# Substitutions in a minibinder against a Hydra pleckstrin homology protein

The starting design is a helical minibinder of 94 residues that lays its first helix across strands and loops of its target, the pleckstrin homology domain-containing family A member 1-like protein of Hydra vulgaris.

Target: MVFRKPIAKENILEGWCWKQGGVVKNWKRRYFRLSNGELSYYDTEHVKDPIRTIMMKHVKSVNILQKYCQRPILLELKTDKRNFFIQPEDEKDLTKWKNAIEKCLSQSSRFYHRSGSL

Starting design: MSIKTKRELYNFGEDMVYSLIEKNYEILYELVKEFEEMSEEEKKLALKYLVFNLYVAKNGKETSDEEQEKFVESVEEEEAKEVFKEVMEVVKSV

Folding the sequences together gives this model.
Amino acid sequence: MVFRKPIAKENILEGWCWKQGGVVKNWKRRYFRLSNGELSYYDTEHVKDPIRTIMMKHVKSVNILQKYCQRPILLELKTDKRNFFIQPEDEKDLTKWKNAIEKCLSQSSRFYHRSGSL
Amino acid sequence: MSIKTKRELYNFGEDMVYSLIEKNYEILYELVKEFEEMSEEEKKLALKYLVFNLYVAKNGKETSDEEQEKFVESVEEEEAKEVFKEVMEVVKSV
């Protein structure tokens, strides 16, 4: 019997979150997937093409905000282009999302930490 | 990413308007640098999405994807260039 290696990419974390719109500041329900150093969001979990893919290498920080625009406890994702405000539907998942994103940031910046310059 | 998709060019326009609304001129400056590296075809479409996103911002109201694309098709290149010049005046003034 020959074992074969899985080919499919593996999602680190996925789930429903509320996200503030960029130009119209209403709150939209989006399905988020964090995989392979990319955070993507979709209209639903069944849609193949993301609305946007945020490359973790372009993310400067992820922060927990206790309150923002009258919404309780959520994540602020600062990037080199714009900021995203993301509130997992289940408040218990906030720490899971923050930790998962921070892990991706840590992996992206590890060479900066070691070498100081390239 | 060798060639930007329509979605990516739309996102550029959204990010430009977002930065203007937030008065985040550091991010706006970085977006202008990205724009300067686009092909001429990408620049033309990116500026039309900029115009669309300014329209959405002014109206405070999203459109359907169909309405969005009809609007974008109707934008004249010279109009889009004039809008970009106005944005650049804001960038230069800070």

On binder helix 1, Glu14 and Asp15 form salt bridges with target Arg52 and Arg82, flanked by the binder's Asn11 and Tyr18. Helix 2 lies against target Lys81, while binder Val17, helix 3 and the following loop gather around target Val23 and Val24. All structures and outcomes here are computed, so they are plausible predictions that no measurement has checked.

## I27K and N53D

Binder Ile27, in helix 2, rests against target Lys81, and binder Asn53, in helix 3, against target Val23. In the double mutant, predicted binding is greatly diminished. The model finds no reliable placement for it. Lysine beside lysine, or a carboxylate against valine, could each be responsible.

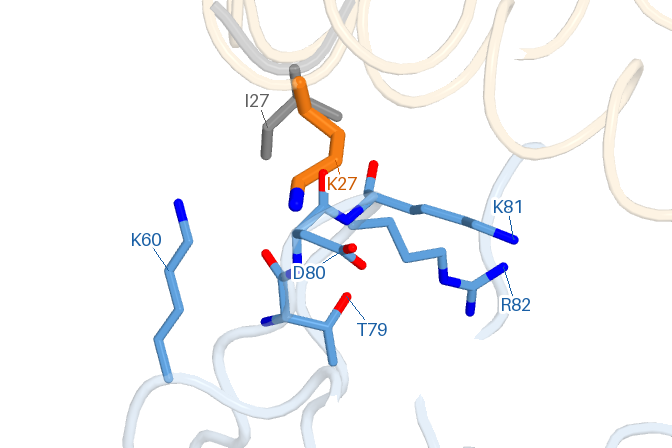
I27K laid onto the parent's pose, with the old side chain gray, the new one orange and target residues, including Asp80, Lys81 and Arg82, blue. Throughout, dashed lines are the polar contacts of just the one model drawn; a bond that most other predictions lack is treated as absent in the text.

## N53I

Consider N53I, which changes only that neighbor of target Val23 and tends to leave predicted binding alone. Isoleucine reaches target Val24 as well, but the binder shifts, and its Glu14 trades the arginine salt bridges for hydrogen bonds to the valines' backbone. Gains and losses may cancel, and the parent sequence stays.

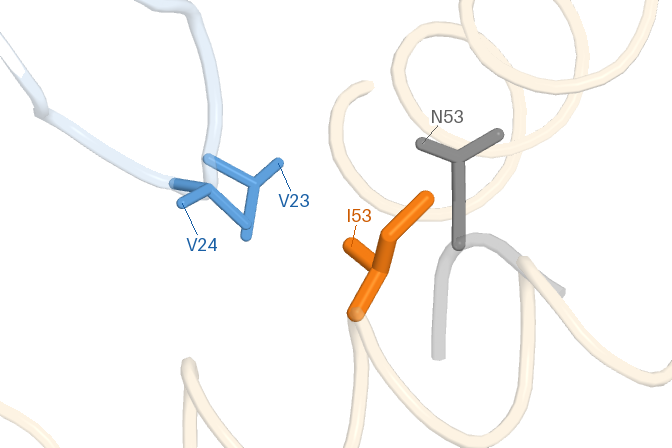
N53I beside target Val23 and Val24.

## I27D, V56W and E62T

Binder Ile27 touches target Lys81, Val56 in helix 3 touches target Val23, and the loop residue Glu62 meets target Val24 and pairs with target Lys28. Together these substitutions are a large loss for predicted binding. No convincing complex emerges. Tryptophan may crowd the valine loop, but its effect cannot be separated from the others.

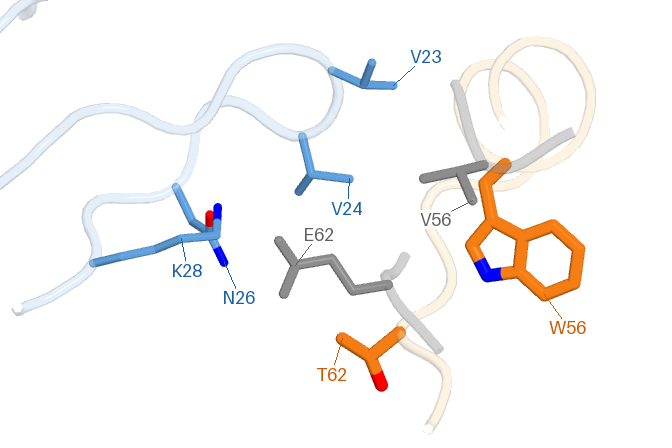
E62T and V56W laid onto the parent's pose, near target Val23, Val24 and Lys28.

## E14K and E62N

Binder Glu14 pairs with target Arg52 and Arg82, and binder Glu62 with target Lys28. Modelled binding after these substitutions is sharply reduced. The design has no dependable pose, plausibly because lysine now faces the arginines, though losing the Lys28 salt bridge may contribute.

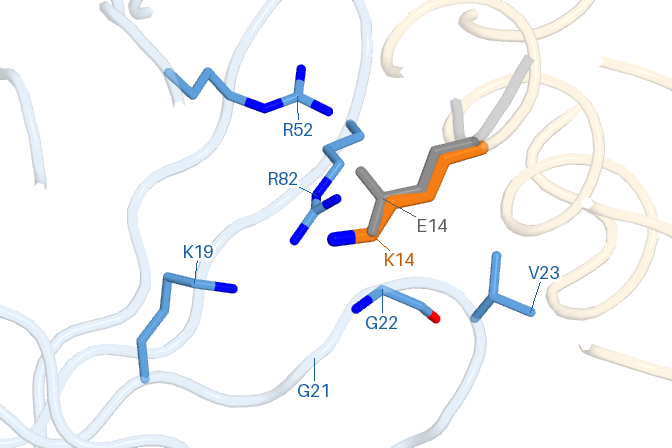
E14K laid onto the parent's pose, near target Val23, Arg52 and Arg82.

## D15N

Binder Asp15 bridges to the same target arginines. When D15N is examined for binding, the prediction is a loss relative to the parent sequence. Asparagine hydrogen-bonds to target Arg52 but gives up the salt bridges. Since its size is so similar, the charge is probably what matters.

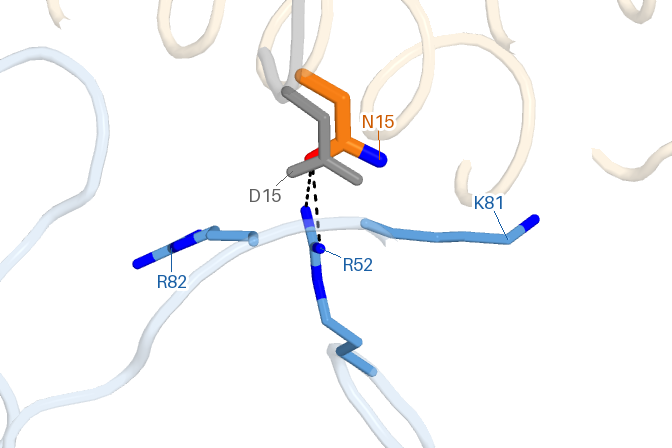
D15N with target Arg52, Lys81 and Arg82.

## N53L

Leucine replaces binder Asn53 against target Val23, and this mutant's computed binding is diminished. Leucine keeps that contact, but the pose moves. Despite some new contacts, binder Tyr18 leaves target Gly22, and salt bridges to target Lys25 and Lys81 break. Given that isoleucine is tolerated, shape seems to matter more here than hydrophobicity.

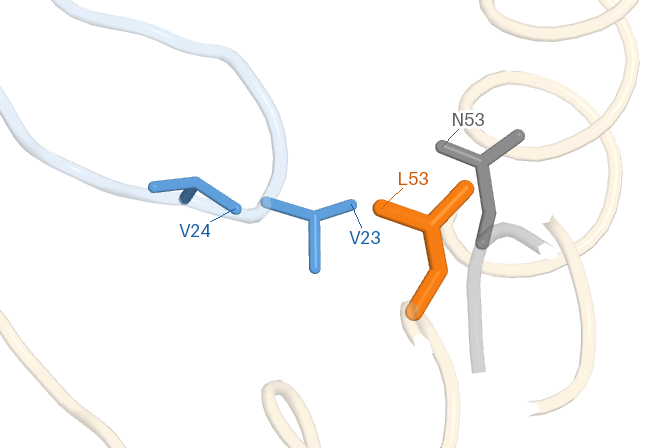
N53L beside target Val23 and Val24.

## R7H

Binder Arg7, early in helix 1, leans on target Ile51. Consider histidine here, which tends to improve binding in the model. The ring lies against target Asp49, Pro50 and Ile51, and binder Asn11 gains a hydrogen bond to the Ile51 backbone. A compact ring may seat this end of the helix better, outweighing the lost contacts of binder Tyr18 with target Asn83 and binder Val56 with target Val23. R7H enters the parent sequence.

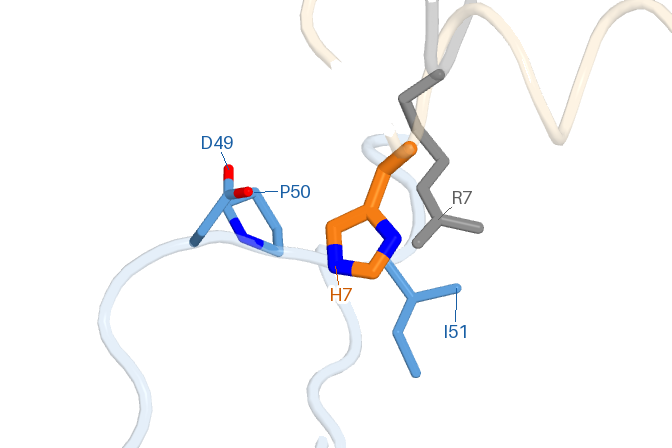
R7H with target Asp49, Pro50 and Ile51.

## I27N, E62T and S93N

Binder Ile27 contacts target Lys81, binder Glu62 contacts target Val24 and Lys28, and Ser93 in helix 5 has no lasting partner on the target. The combination is a predicted gain for binding, and all three are carried forward. Asn27 stays against Lys81, and Thr62 keeps Val24 while giving up Lys28. A polar amide may suit the lysine's surroundings, but the contacts do not clearly explain the gain or single out one substitution.

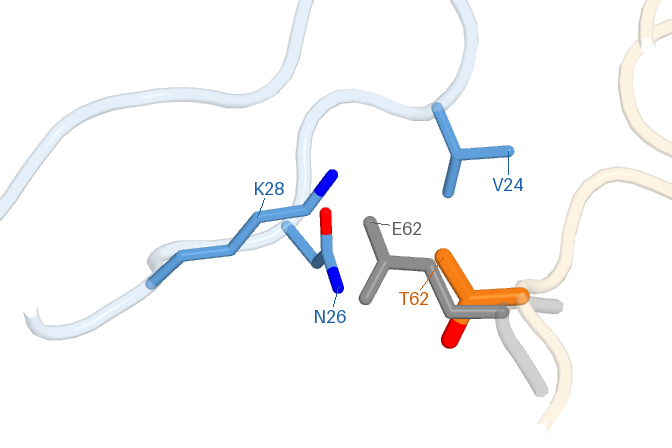
E62T near target Val24, Asn26 and Lys28.

## F52L, T62Q and T63P

Of binder Phe52, Thr62 and Thr63, only Thr62 consistently touches the target, at Val24. Binding after these substitutions is predicted to fall. Gln62 lies against target Lys28 instead, and binder Val56 also loses Val24. Uncovering that valine may be the cost, although proline could reshape the loop and Leu52 could alter the binder's own packing.

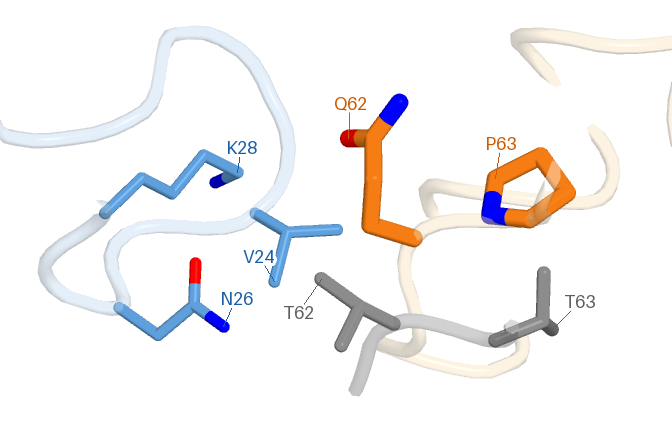
T62Q and T63P near target Val24, Asn26 and Lys28.

## N53F

In the current parent sequence, binder Asn53 only grazes target Val23. For the N53F variant, the computed result is a large loss of binding. The ring contacts target Val23 and Val24, while binder His7 slips off target Pro50. Extra hydrophobic contact evidently is not enough, and the ring may be too bulky for this spot.

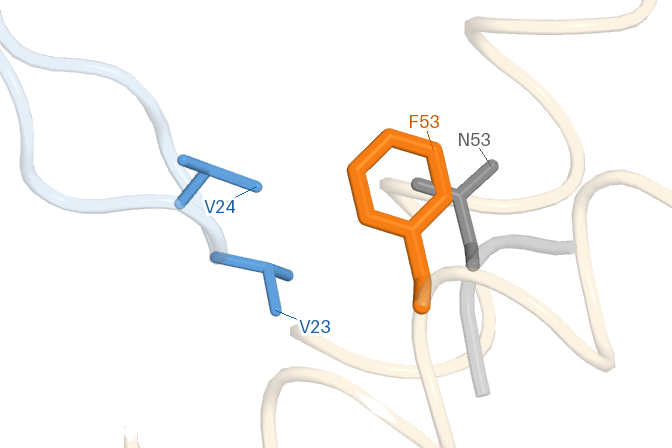
N53F beside target Val23 and Val24.

## A57N and T63P

Binder Ala57, in helix 3, just brushes target Val23, and binder Thr63 makes no stable contact. This mutant's expected binding is much diminished. Asn57 presses against Val23, and binder Thr62 loses target Val24. Either an amide against a nonpolar side chain or a stiffened loop could account for it.

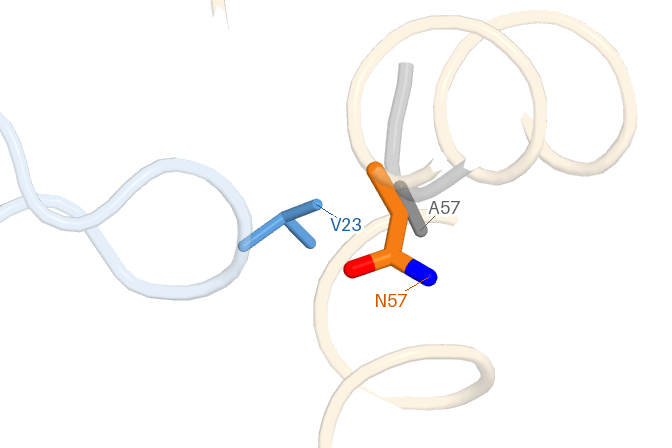
A57N beside target Val23.

## V17A, N53F and N93S

Binder Val17 sits against target Val23, which binder Asn53 skims, while Asn93 has no steady hold on the target. Consider the three substitutions together, which tend to worsen predicted binding greatly. Ala17 hardly reaches Val23, Phe53 meets both valines, and contacts from binder His7 to target Pro50 and binder Thr62 to target Val24 disappear. N53F is damaging alone, so the cost of V17A remains unknown.

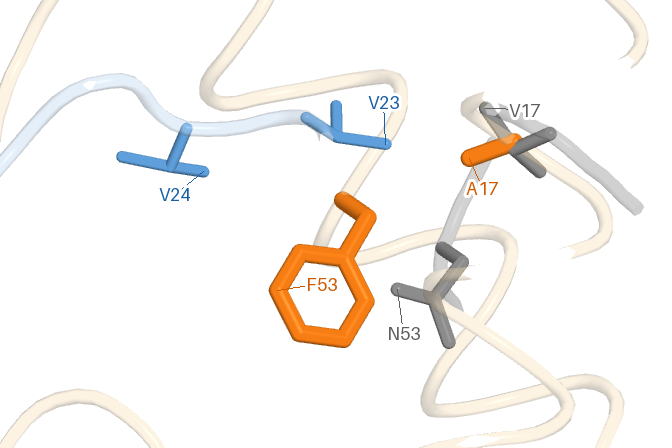
N53F and V17A with target Val23 and Val24.

## E22T and E26K

Neither binder Glu22, in helix 1, nor Glu26, in helix 2, steadily engages the target in the parent sequence. The pair is binding-neutral in the model and is not kept. The new side chains also lack stable contacts, which probably explains the tolerance despite small rearrangements elsewhere, including binder His7 leaving target Pro50.

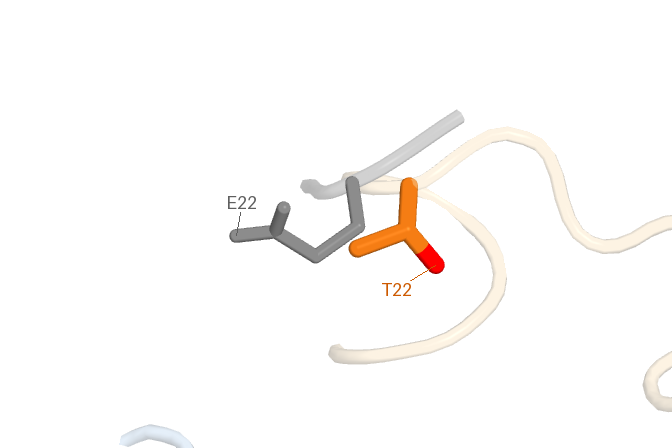
E22T, with no target residue close enough to be drawn.

## A57N

Here binder Ala57, at the edge of target Val23, changes alone. Predicted binding after A57N is strongly reduced, so the damage does not require T63P. Asn57 again lies against Val23, and binder His7 loses target Pro50. There is probably too little room for the amide, and the valine side chain offers it no hydrogen bond.

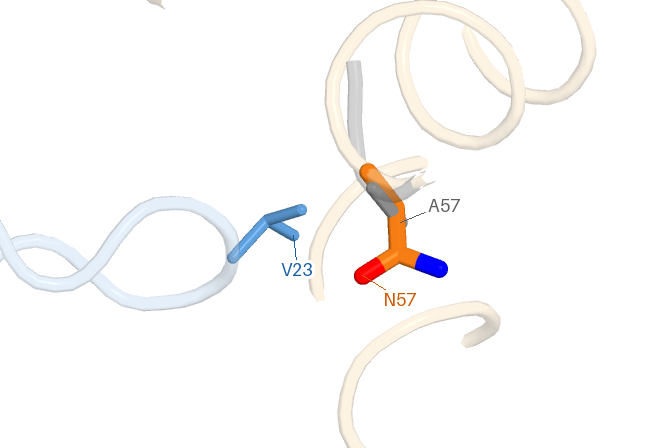
A57N next to target Val23.

## E14W

Binder Glu14 now hydrogen-bonds to the backbone of target Gly22 besides pairing with target Arg52 and Arg82. Examined for binding, E14W gives a large predicted loss relative to the parent sequence. The model cannot place it with confidence. As with the design carrying E14K, removing the carboxylate is a likely cause, here perhaps compounded by bulk.

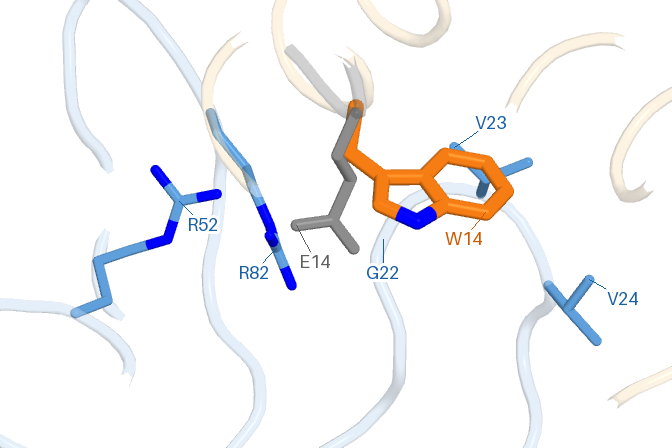
E14W laid onto the parent's pose, near target Gly22, Val23, Arg52 and Arg82.

## E8Q and S19F

Binder Glu8 and Ser19, both in helix 1, make no persistent target contact. In this mutant, predicted binding is enhanced, and both substitutions are kept. Phe19 rests on target Lys81, binder Asp15 regains a salt bridge with target Arg82, and Gln8 finds no steady partner. The ring plausibly covers the lysine's aliphatic stem, though neither substitution is tested alone.

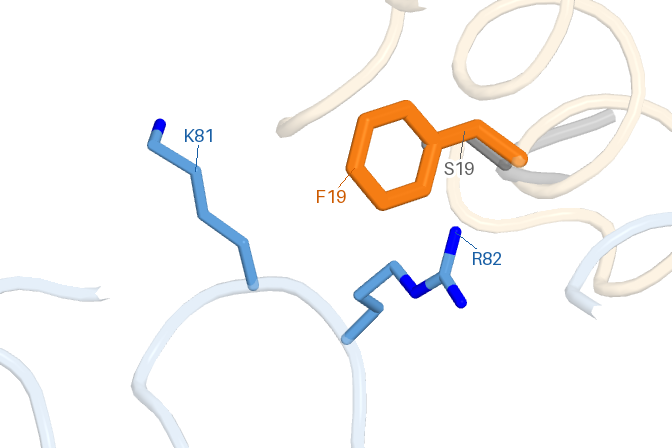
S19F with target Lys81 and Arg82.

## The resulting design and what the target favors

The best design carries R7H, E8Q, S19F, I27N, E62T and S93N. It is predicted to bind far better than the starting design, with a confidently modelled interface.

Final design: MSIKTKHQLYNFGEDMVYFLIEKNYENLYELVKEFEEMSEEEKKLALKYLVFNLYVAKNGKTTSDEEQEKFVESVEEEEAKEVFKEVMEVVKNV

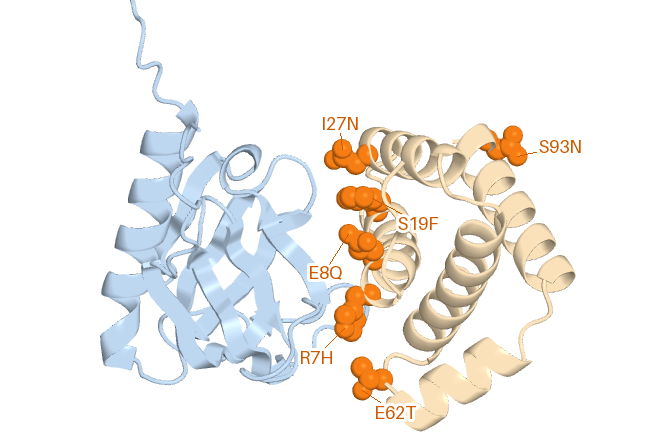
The final complex, with the target pale blue, the binder pale orange and the side chains that differ from the start as orange spheres.

The predictions favor, above all, carboxylates at binder positions 14 and 15 facing target Arg52 and Arg82. On one side they favor a compact histidine at binder position 7 against target Asp49, Pro50 and Ile51, with binder Asn11 hydrogen-bonded to the Ile51 backbone. On the other, binder Tyr18 lies against target Gly22 and Arg82, and the binder's aromatic Phe19 and polar Asn27 meet target Lys81, with Asn27 also bonding to the backbone of target Asp80. Phe19 and Asn27 are supported only in combination with other substitutions.

Around target Val23 and Val24, the predictions favor modest side chains: binder Val17, Val56 and Thr62, alanine at 57, and asparagine or isoleucine at 53. They argue against leucine or phenylalanine at 53, asparagine at 57, and loss of either central negative charge.